Nanobody edits against a Bacillus sigma-70 region 2 protein

The target is an RNA polymerase sigma-70 region 2 domain-containing protein from Bacillus.

Target sequence: MIRVKDIEIVEGLRKQDMLALHTAIDRYGDLIYKVVHSVLDTAHSKVLVDECVDDILLIVWYNISSYDEKRGKFRNWLISVAKFKAIDYKRKSNKVYQLQEFQQKIYVEGKNVNLTKYEGILSVNIFWEF

Starting nanobody, numbered sequentially along the chain: QVQLVEYGGGSVQAGGYLRLSCVASGSISDFLLVGWYRQAPGKERELVASIFSSGFTLYADSVKGRFTISRDNAKNTVYLQMNSLKPEDTAVYYCAARSRTGSSARYWGQGTQVTVSS

The predicted pose of the binder on its target:
Amino acid sequence: MIRVKDIEIVEGLRKQDMLALHTAIDRYGDLIYKVVHSVLDTAHSKVLVDECVDDILLIVWYNISSYDEKRGKFRNWLISVAKFKAIDYKRKSNKVYQLQEFQQKIYVEGKNVNLTKYEGILSVNIFWEF
Amino acid sequence: QVQLVEYGGGSVQAGGYLRLSCVASGSISDFLLVGWYRQAPGKERELVASIFSSGFTLYADSVKGRFTISRDNAKNTVYLQMNSLKPEDTAVYYCAARSRTGSSARYWGQGTQVTVSS
Repeated sequence: MIRVKDIEIVEGLRKQDMLALHTAIDRYGDLIYKVVHSVLDTAHSKVLVDECVDDILLIVWYNISSYDEKRGKFRNWLISVAKFKAIDYKRKSNKVYQLQEFQQKIYVEGKNVNLTKYEGILSVNIFWEF
Repeated sequence: QVQLVEYGGGSVQAGGYLRLSCVASGSISDFLLVGWYRQAPGKERELVASIFSSGFTLYADSVKGRFTISRDNAKNTVYLQMNSLKPEDTAVYYCAARSRTGSSARYWGQGTQVTVSS
């Protein structure tokens, strides 16, 4: 893998070029799934894993501006986004289970669950404040 | 071992519509991403529209507002509704799918011809 290819991916994503997103998936798709599975390694459904991966890709597409080459490699930024989103999915899964058993706990965390996936994007941006 | 077959190509006049279908032999829900590509004579193959497993969609600027990609998991089919067709849309249209497991290997259909006459 050549460093120039990551630069091309980042530049393409900044221009909203769909080919750049597809190239990122070709290069890092297996890595993204590996990171998600490492966090959601309990008996989480294939559907939940797939939804999490899609959200990670949407963050990459809409929030590439939060990536700064001066602060680290694109691969490492991508791992951070994937890890953060997978942790968010793990908490949501636990809240749904607890809601079925203990409604009062979920009310407090349900206010946090009203956060859209874009609020999760903002949390990742805070982590990567440049 | 996934096979993709495109249907629905044909000839229409400008301003017309066509609906393409991409039927998969395996479960289409096993794919991260399904896309429609096209290749006009003498031109490079270009990405036209994509649909993610979640249903999120992306479109090339040249087709935005005219084309709609959709998915029916029960029928293992991805559709491309093409409205307000222009002669510039004349091409062979290909369906492609990306596996989410093992590698990001891409599977291609054999293509279907779309011809738009003025």

All structures, and all verdicts on whether an edit strengthens, weakens or maintains binding, are computed rather than measured.

Mutant 1. The binder's S50, in CDR2, hydrogen-bonds to target H22. What does S50Y do to the starting design?

Result: Predicted affinity decreases, and the starting design remains the current lead. The mutant has no reliable modelled pose, so the cause is uncertain, but a tyrosine ring may be too large to sit where serine meets the histidine.

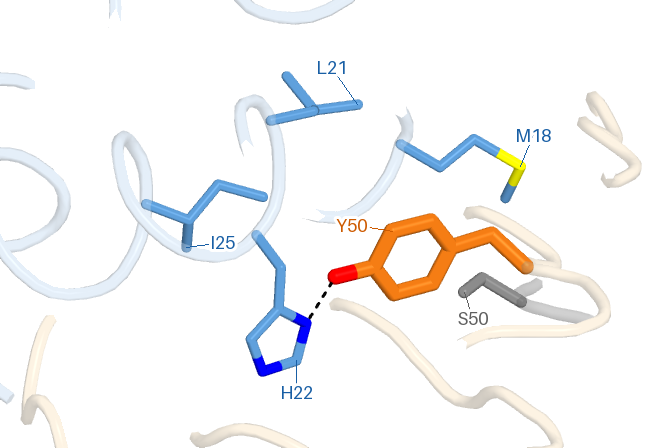
S50Y is shown near target M18, L21, H22 and I25, with the old side chain gray, the new one orange and target residues blue. These views use one predicted model apiece and draw its polar contacts as dashes; a bond that most other predictions lack is treated as absent in the text.

Mutant 2. V34, in the binder's CDR1, has no stable contact with the target. How does V34N fare?

Result: Computed binding stays about level, and the edit is not kept. Asparagine makes no lasting contact either, which probably explains the indifference.

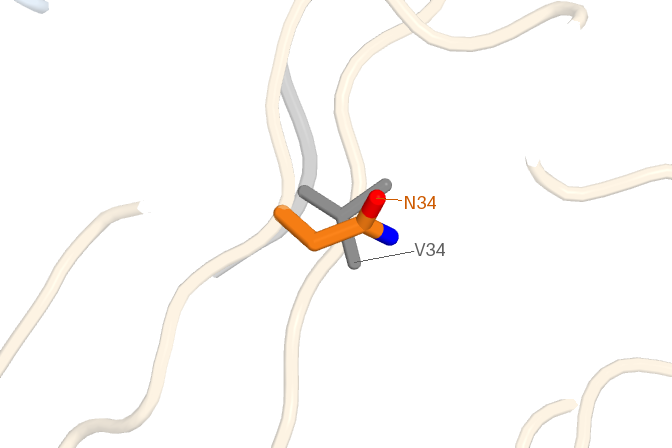
V34N is shown with no target residue near enough to draw.

Mutant 3. The binder's L58, in CDR2, rests against target M18 and W61. What follows from L58E?

Result: Computed binding goes down, so leucine stays. The model cannot place this mutant with confidence. A carboxylate is probably a poor partner for these nonpolar side chains, since it would give up water without gaining an opposite charge.

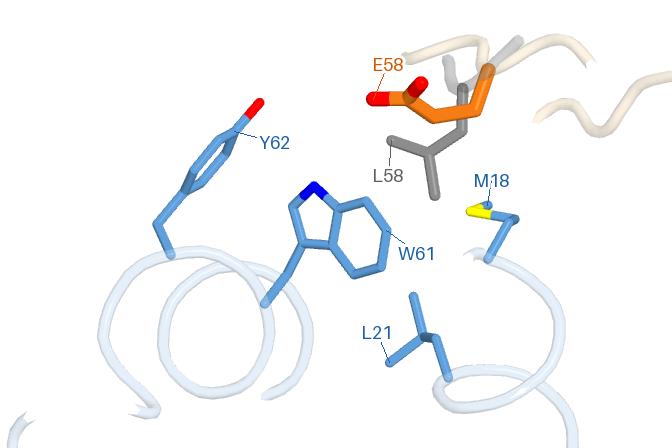
L58E is shown with target M18, L21, W61 and Y62.

Mutant 4. The binder's D30 (CDR1) forms a salt bridge with target K46, and its S53 (CDR2) hydrogen-bonds to target D54. What happens when D30N and S53R come together?

Result: Predicted affinity increases, and the current lead now carries both edits. N30 only grazes K46, while R53 forms salt bridges with target D50 and D54. The backbone of binder G102 also gains a hydrogen bond to target D30. A more positive binder may suit this acidic surface, but neither edit can be credited alone.

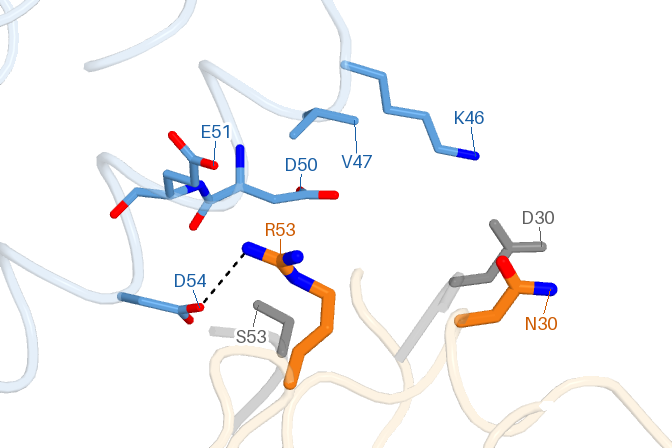
S53R and D30N are shown with target K46, D50, E51 and D54.

Mutant 5. The binder's R53 lies against target D50 and pairs with the charges of both D50 and D54. What is the effect of R53G?

Result: Computed binding goes up sharply, and G53 joins N30 in the current lead. Glycine hardly reaches D54, but binder R100 gains a hydrogen bond to target Y33 and close contact with D50, and binder L33 meets target I25. Removing the side chain may leave room for R100 to settle onto the acidic patch.

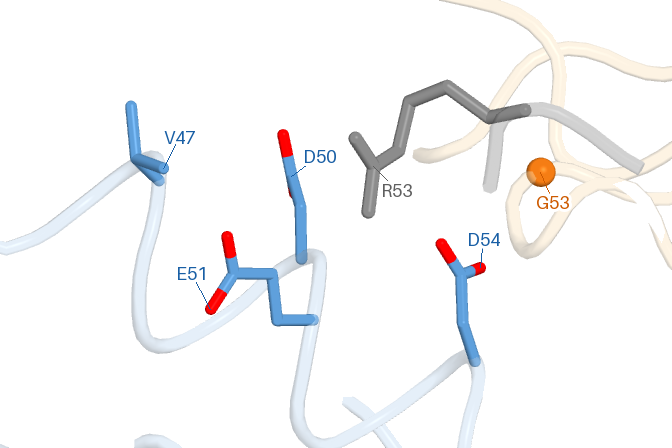
R53G is shown with target V47, D50, E51 and D54.

Mutant 6. R100, in the binder's CDR3, hydrogen-bonds to target Y33, lies against Y33 and D50, and forms salt bridges with D50 and D54. How does R100K compare?

Result: There is a large decrease in predicted affinity, and arginine is retained. Lysine keeps the D50 bridge and a backbone hydrogen bond with Y33, but loses D54 and sits near the like charge of target K46. Arginine's broad guanidinium group can probably span both aspartates in a way that a single amine cannot.

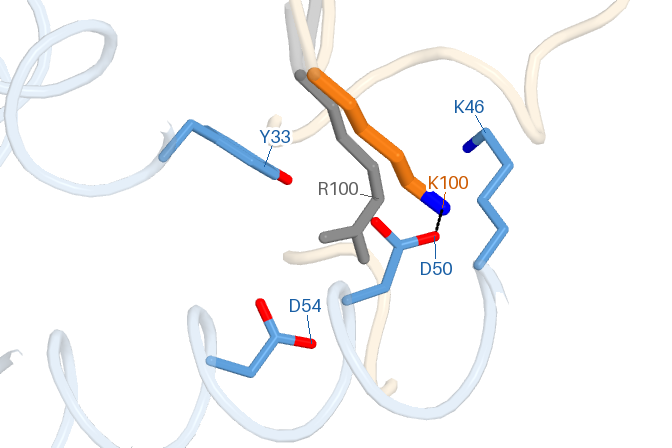
R100K is shown with target Y33, K46, D50 and D54.

Mutant 7. The binder's G53 makes only glancing contact with target D54. What does G53E do?

Result: Computed binding goes down steeply, and the edit is dropped. No dependable pose emerges. Glutamate plausibly brings both unwanted bulk and a repelling charge to the patch around target D50 and D54.

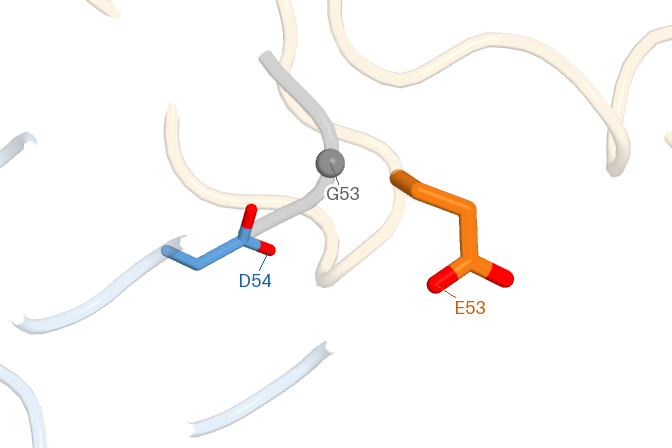
G53E is shown beside target D54.

Mutant 8. T101, in the binder's CDR3, leans on target Y33. What comes of T101R?

Result: Predicted affinity is essentially unchanged, so the current lead stands. Arginine keeps the Y33 contact and adds a salt bridge to target D50. That bridge may be worth little because binder R100 already engages the same aspartate.

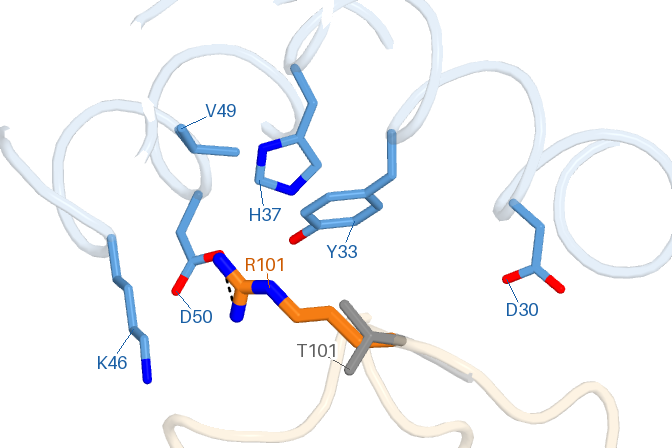
T101R is shown with target D30, Y33, K46 and D50.

Mutant 9. The binder's F56, in CDR2, sits against target L58, W61 and Y62. How does F56A perform?

Result: Predicted affinity decreases greatly, and alanine is not adopted. It touches only target L58, while binder L33 and L47 also lose contacts. A methyl group is probably too small to cover this hydrophobic patch.

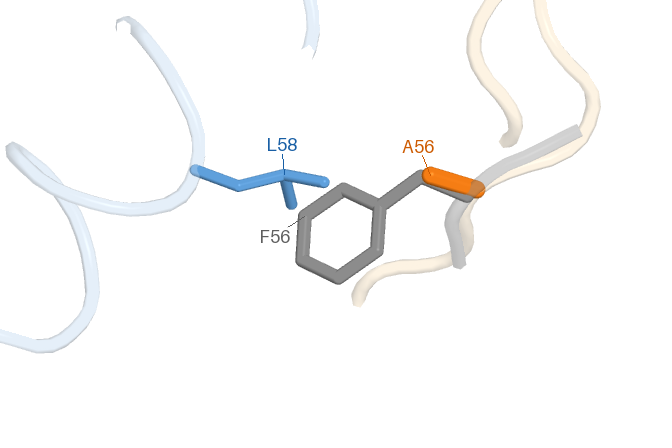
F56A is shown near target L58, with the old binder overlaid on the new pose.

Mutant 10. The binder's L33 (CDR1) contacts target H22 and I25, and its T101 contacts Y33. What do L33A and T101R do together?

Result: Computed binding holds roughly steady, and neither edit is carried forward. A33 just brushes H22. R101 bridges to target D50 and touches Y33, but also lies against the positive K46. Since T101R alone is about neutral, the leucine's contacts seem dispensable, at least in this pairing.

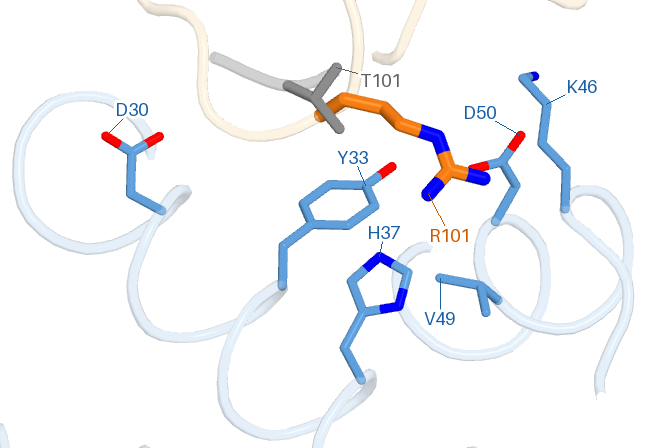
T101R is shown with target Y33, H37, K46 and D50.

Mutant 11. Binder F56 lays its aromatic ring against target L58, W61 and Y62. What is the outcome of F56L?

Result: Computed binding goes up, and L56 enters the current lead. Leucine keeps all three partners, while binder S54 gains contact with target L58 and loses a backbone hydrogen bond to D54. The patch evidently does not require a ring, and leucine's shape may fit it more snugly.

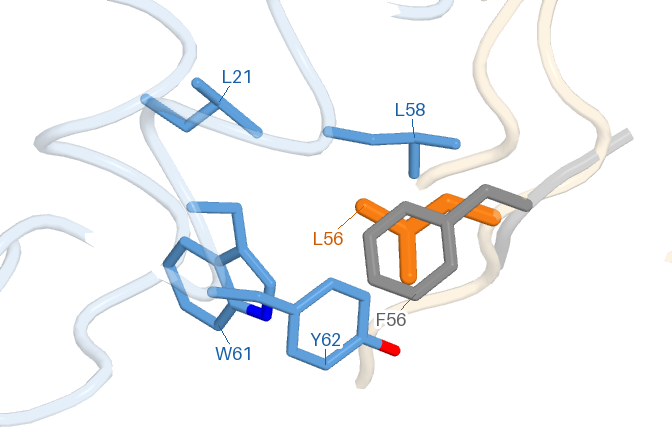
F56L is shown with target L21, L58, W61 and Y62.

Mutant 12. Binder G53, with no side chain, scarcely meets target D54. What happens with G53L?

Result: Predicted affinity decreases, so glycine remains. Leucine presses against target D50 and D54 and makes a backbone hydrogen bond with D54, but binder L56 loses target W61 and binder F52 loses I25. As with arginine and glutamate, bulk here may disturb how the rest of the binder seats.

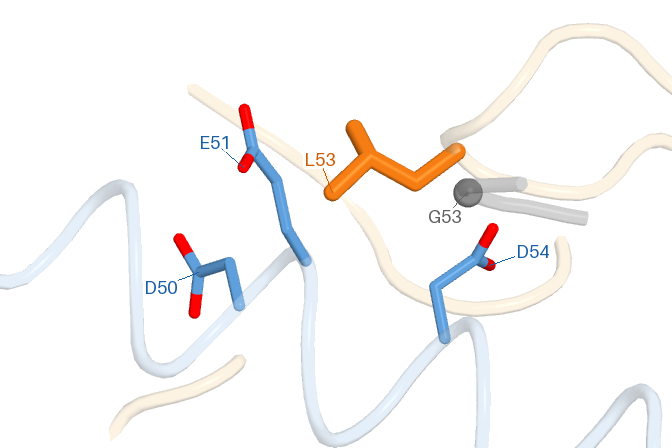
G53L is shown with target D50, E51 and D54.

Mutant 13. The binder's L56 nestles against target L58, W61 and Y62. How does its isomer fare in L56I?

Result: Down goes computed binding, and the current lead keeps leucine. Isoleucine holds target L58 but misses both aromatic residues. Branching next to the backbone probably puts the same nonpolar volume in a less useful place.

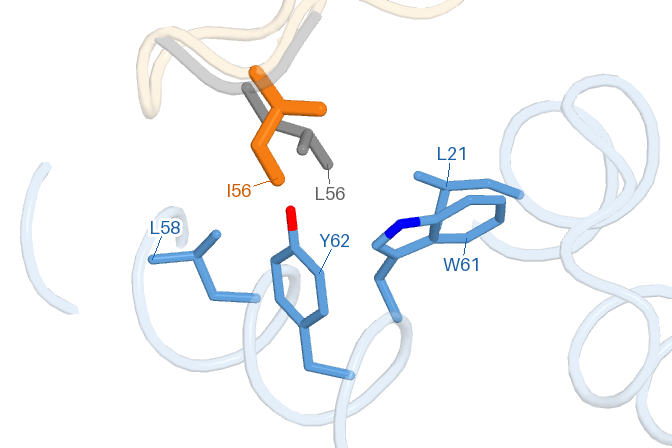
L56I is shown with target L21, L58, W61 and Y62.

Mutant 14. In the binder's CDR3, S103 makes a backbone hydrogen bond with target D30, and R106 forms a salt bridge with target D26. What do S103A and R106L do as a pair?

Result: Predicted affinity barely moves, and the edits are set aside. A103 only skims D30, and L106 finds no regular partner. The lost bonds may contribute little, perhaps because binder R98 also pairs with D26, though the two edits could have offsetting effects.

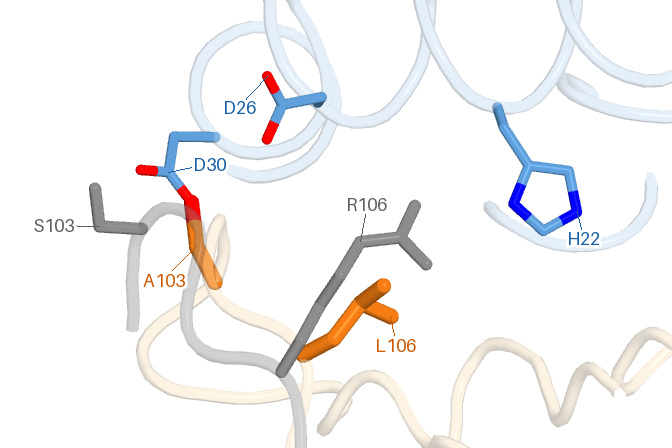
S103A and R106L are shown with target H22, D26 and D30.

Mutant 15. Binder L56 contacts target L58, W61 and Y62, while G102, in CDR3, lightly touches target D30. What follows from L56Y with G102S?

Result: Computed binding goes down by a wide margin, and both edits are discarded. Y56 reaches only target L58, and S102 remains at the fringe of D30. Losing W61 and Y62 echoes the alanine and isoleucine mutants, so tyrosine is the likelier cause, but it is not tested alone.

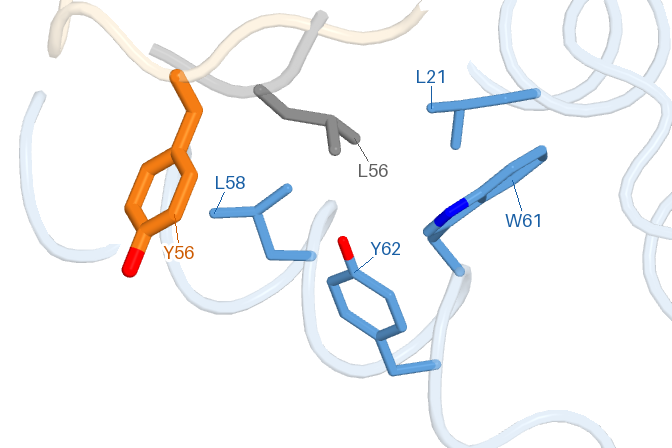
L56Y is shown with target L21, L58, W61 and Y62.

Mutant 16. The binder's T101 rests on target Y33. What does a negative charge do here, in T101D?

Result: Predicted affinity stays much the same, as does the current lead. Aspartate has no persistent target contact. With either charge tolerated, this position appears to matter little.

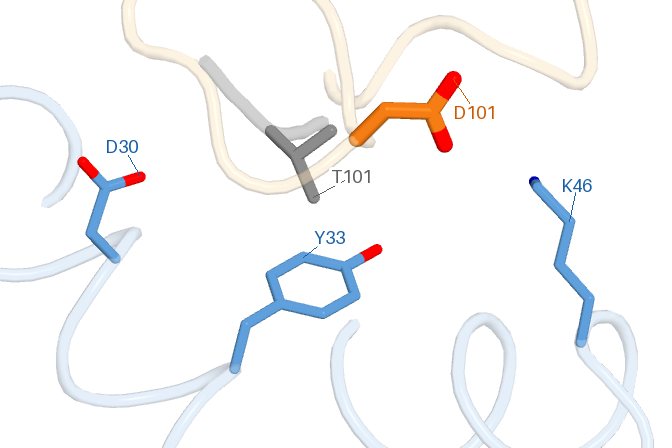
T101D is shown with target D30, Y33 and K46.

Mutant 17. Binder S50 sits against target H22 and hydrogen-bonds to it. What is the effect of S50G?

Result: A decrease in predicted affinity leaves serine in place. Glycine makes no firm contact, and the pose shifts, with binder L33 leaving target H22 and I25 for M18. Taken with the tyrosine mutant, this suggests that a small hydroxyl-bearing side chain helps position the binder on H22.

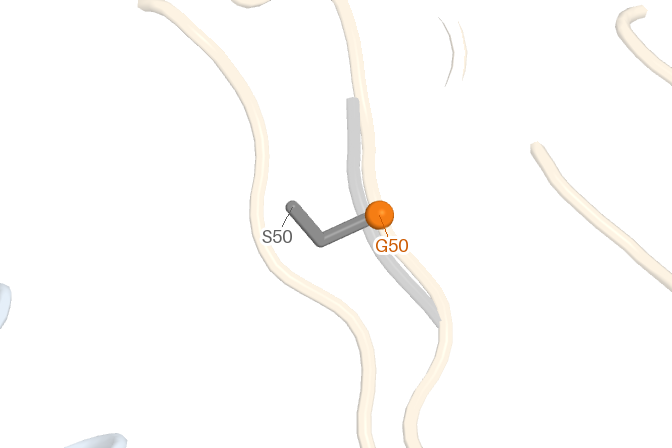
S50G is shown with the old binder overlaid on the new pose and no target residue near enough to draw.

Mutant 18. The binder's S54, in CDR2, contacts target D54 and L58. How does S54D turn out?

Result: Computed binding goes down, and the edit is not kept. The new aspartate still touches target D54 and makes a backbone hydrogen bond with it, but loses target L58. Two neighboring carboxylates probably repel each other.

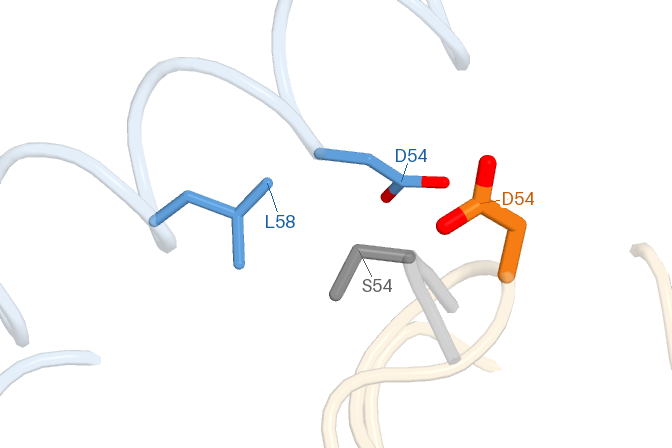
S54D is shown with target D54 and L58.

The best design overall is mutant 11, which carries D30N, S53G and F56L and has far higher predicted affinity than the starting nanobody.

Final sequence: QVQLVEYGGGSVQAGGYLRLSCVASGSISNFLLVGWYRQAPGKERELVASIFGSGLTLYADSVKGRFTISRDNAKNTVYLQMNSLKPEDTAVYYCAARSRTGSSARYWGQGTQVTVSS

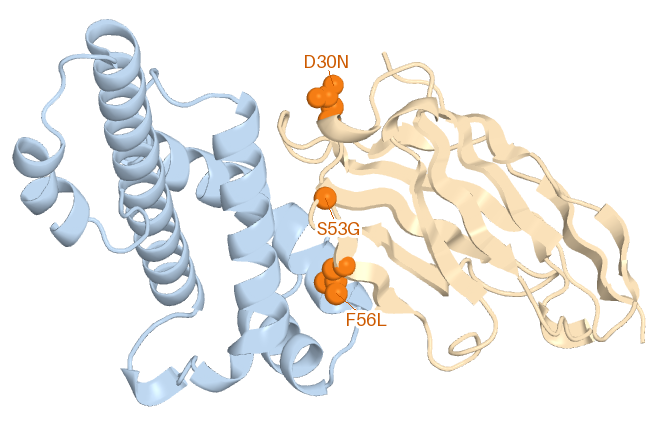
The final complex is shown with the target pale blue, the binder pale orange and the side chains that differ from the start as orange spheres.

On this helical target, the predictions favor arginine at binder position 100, where it reaches target Y33, D50 and D54, together with glycine at binder 53. They favor leucine at binder 56 and 58 to cover target M18, L58, W61 and Y62, and serine at binder 50 to hydrogen-bond with H22. In the final model, binder L47 and F52 add nonpolar contacts around H22, R98 pairs with target D26, and N30 hydrogen-bonds to K46, though none of these is tested singly.

The predictions disfavor acidic residues at binder 53, 54 and 58, bulk at 53, lysine at 100, tyrosine or glycine at 50, and residues at 56 that miss target W61 and Y62. Binder positions 34 and 101 tolerate the edits tried, as do 33, 103 and 106 within paired edits. Fit at the key positions appears to matter more than adding contacts or salt bridges.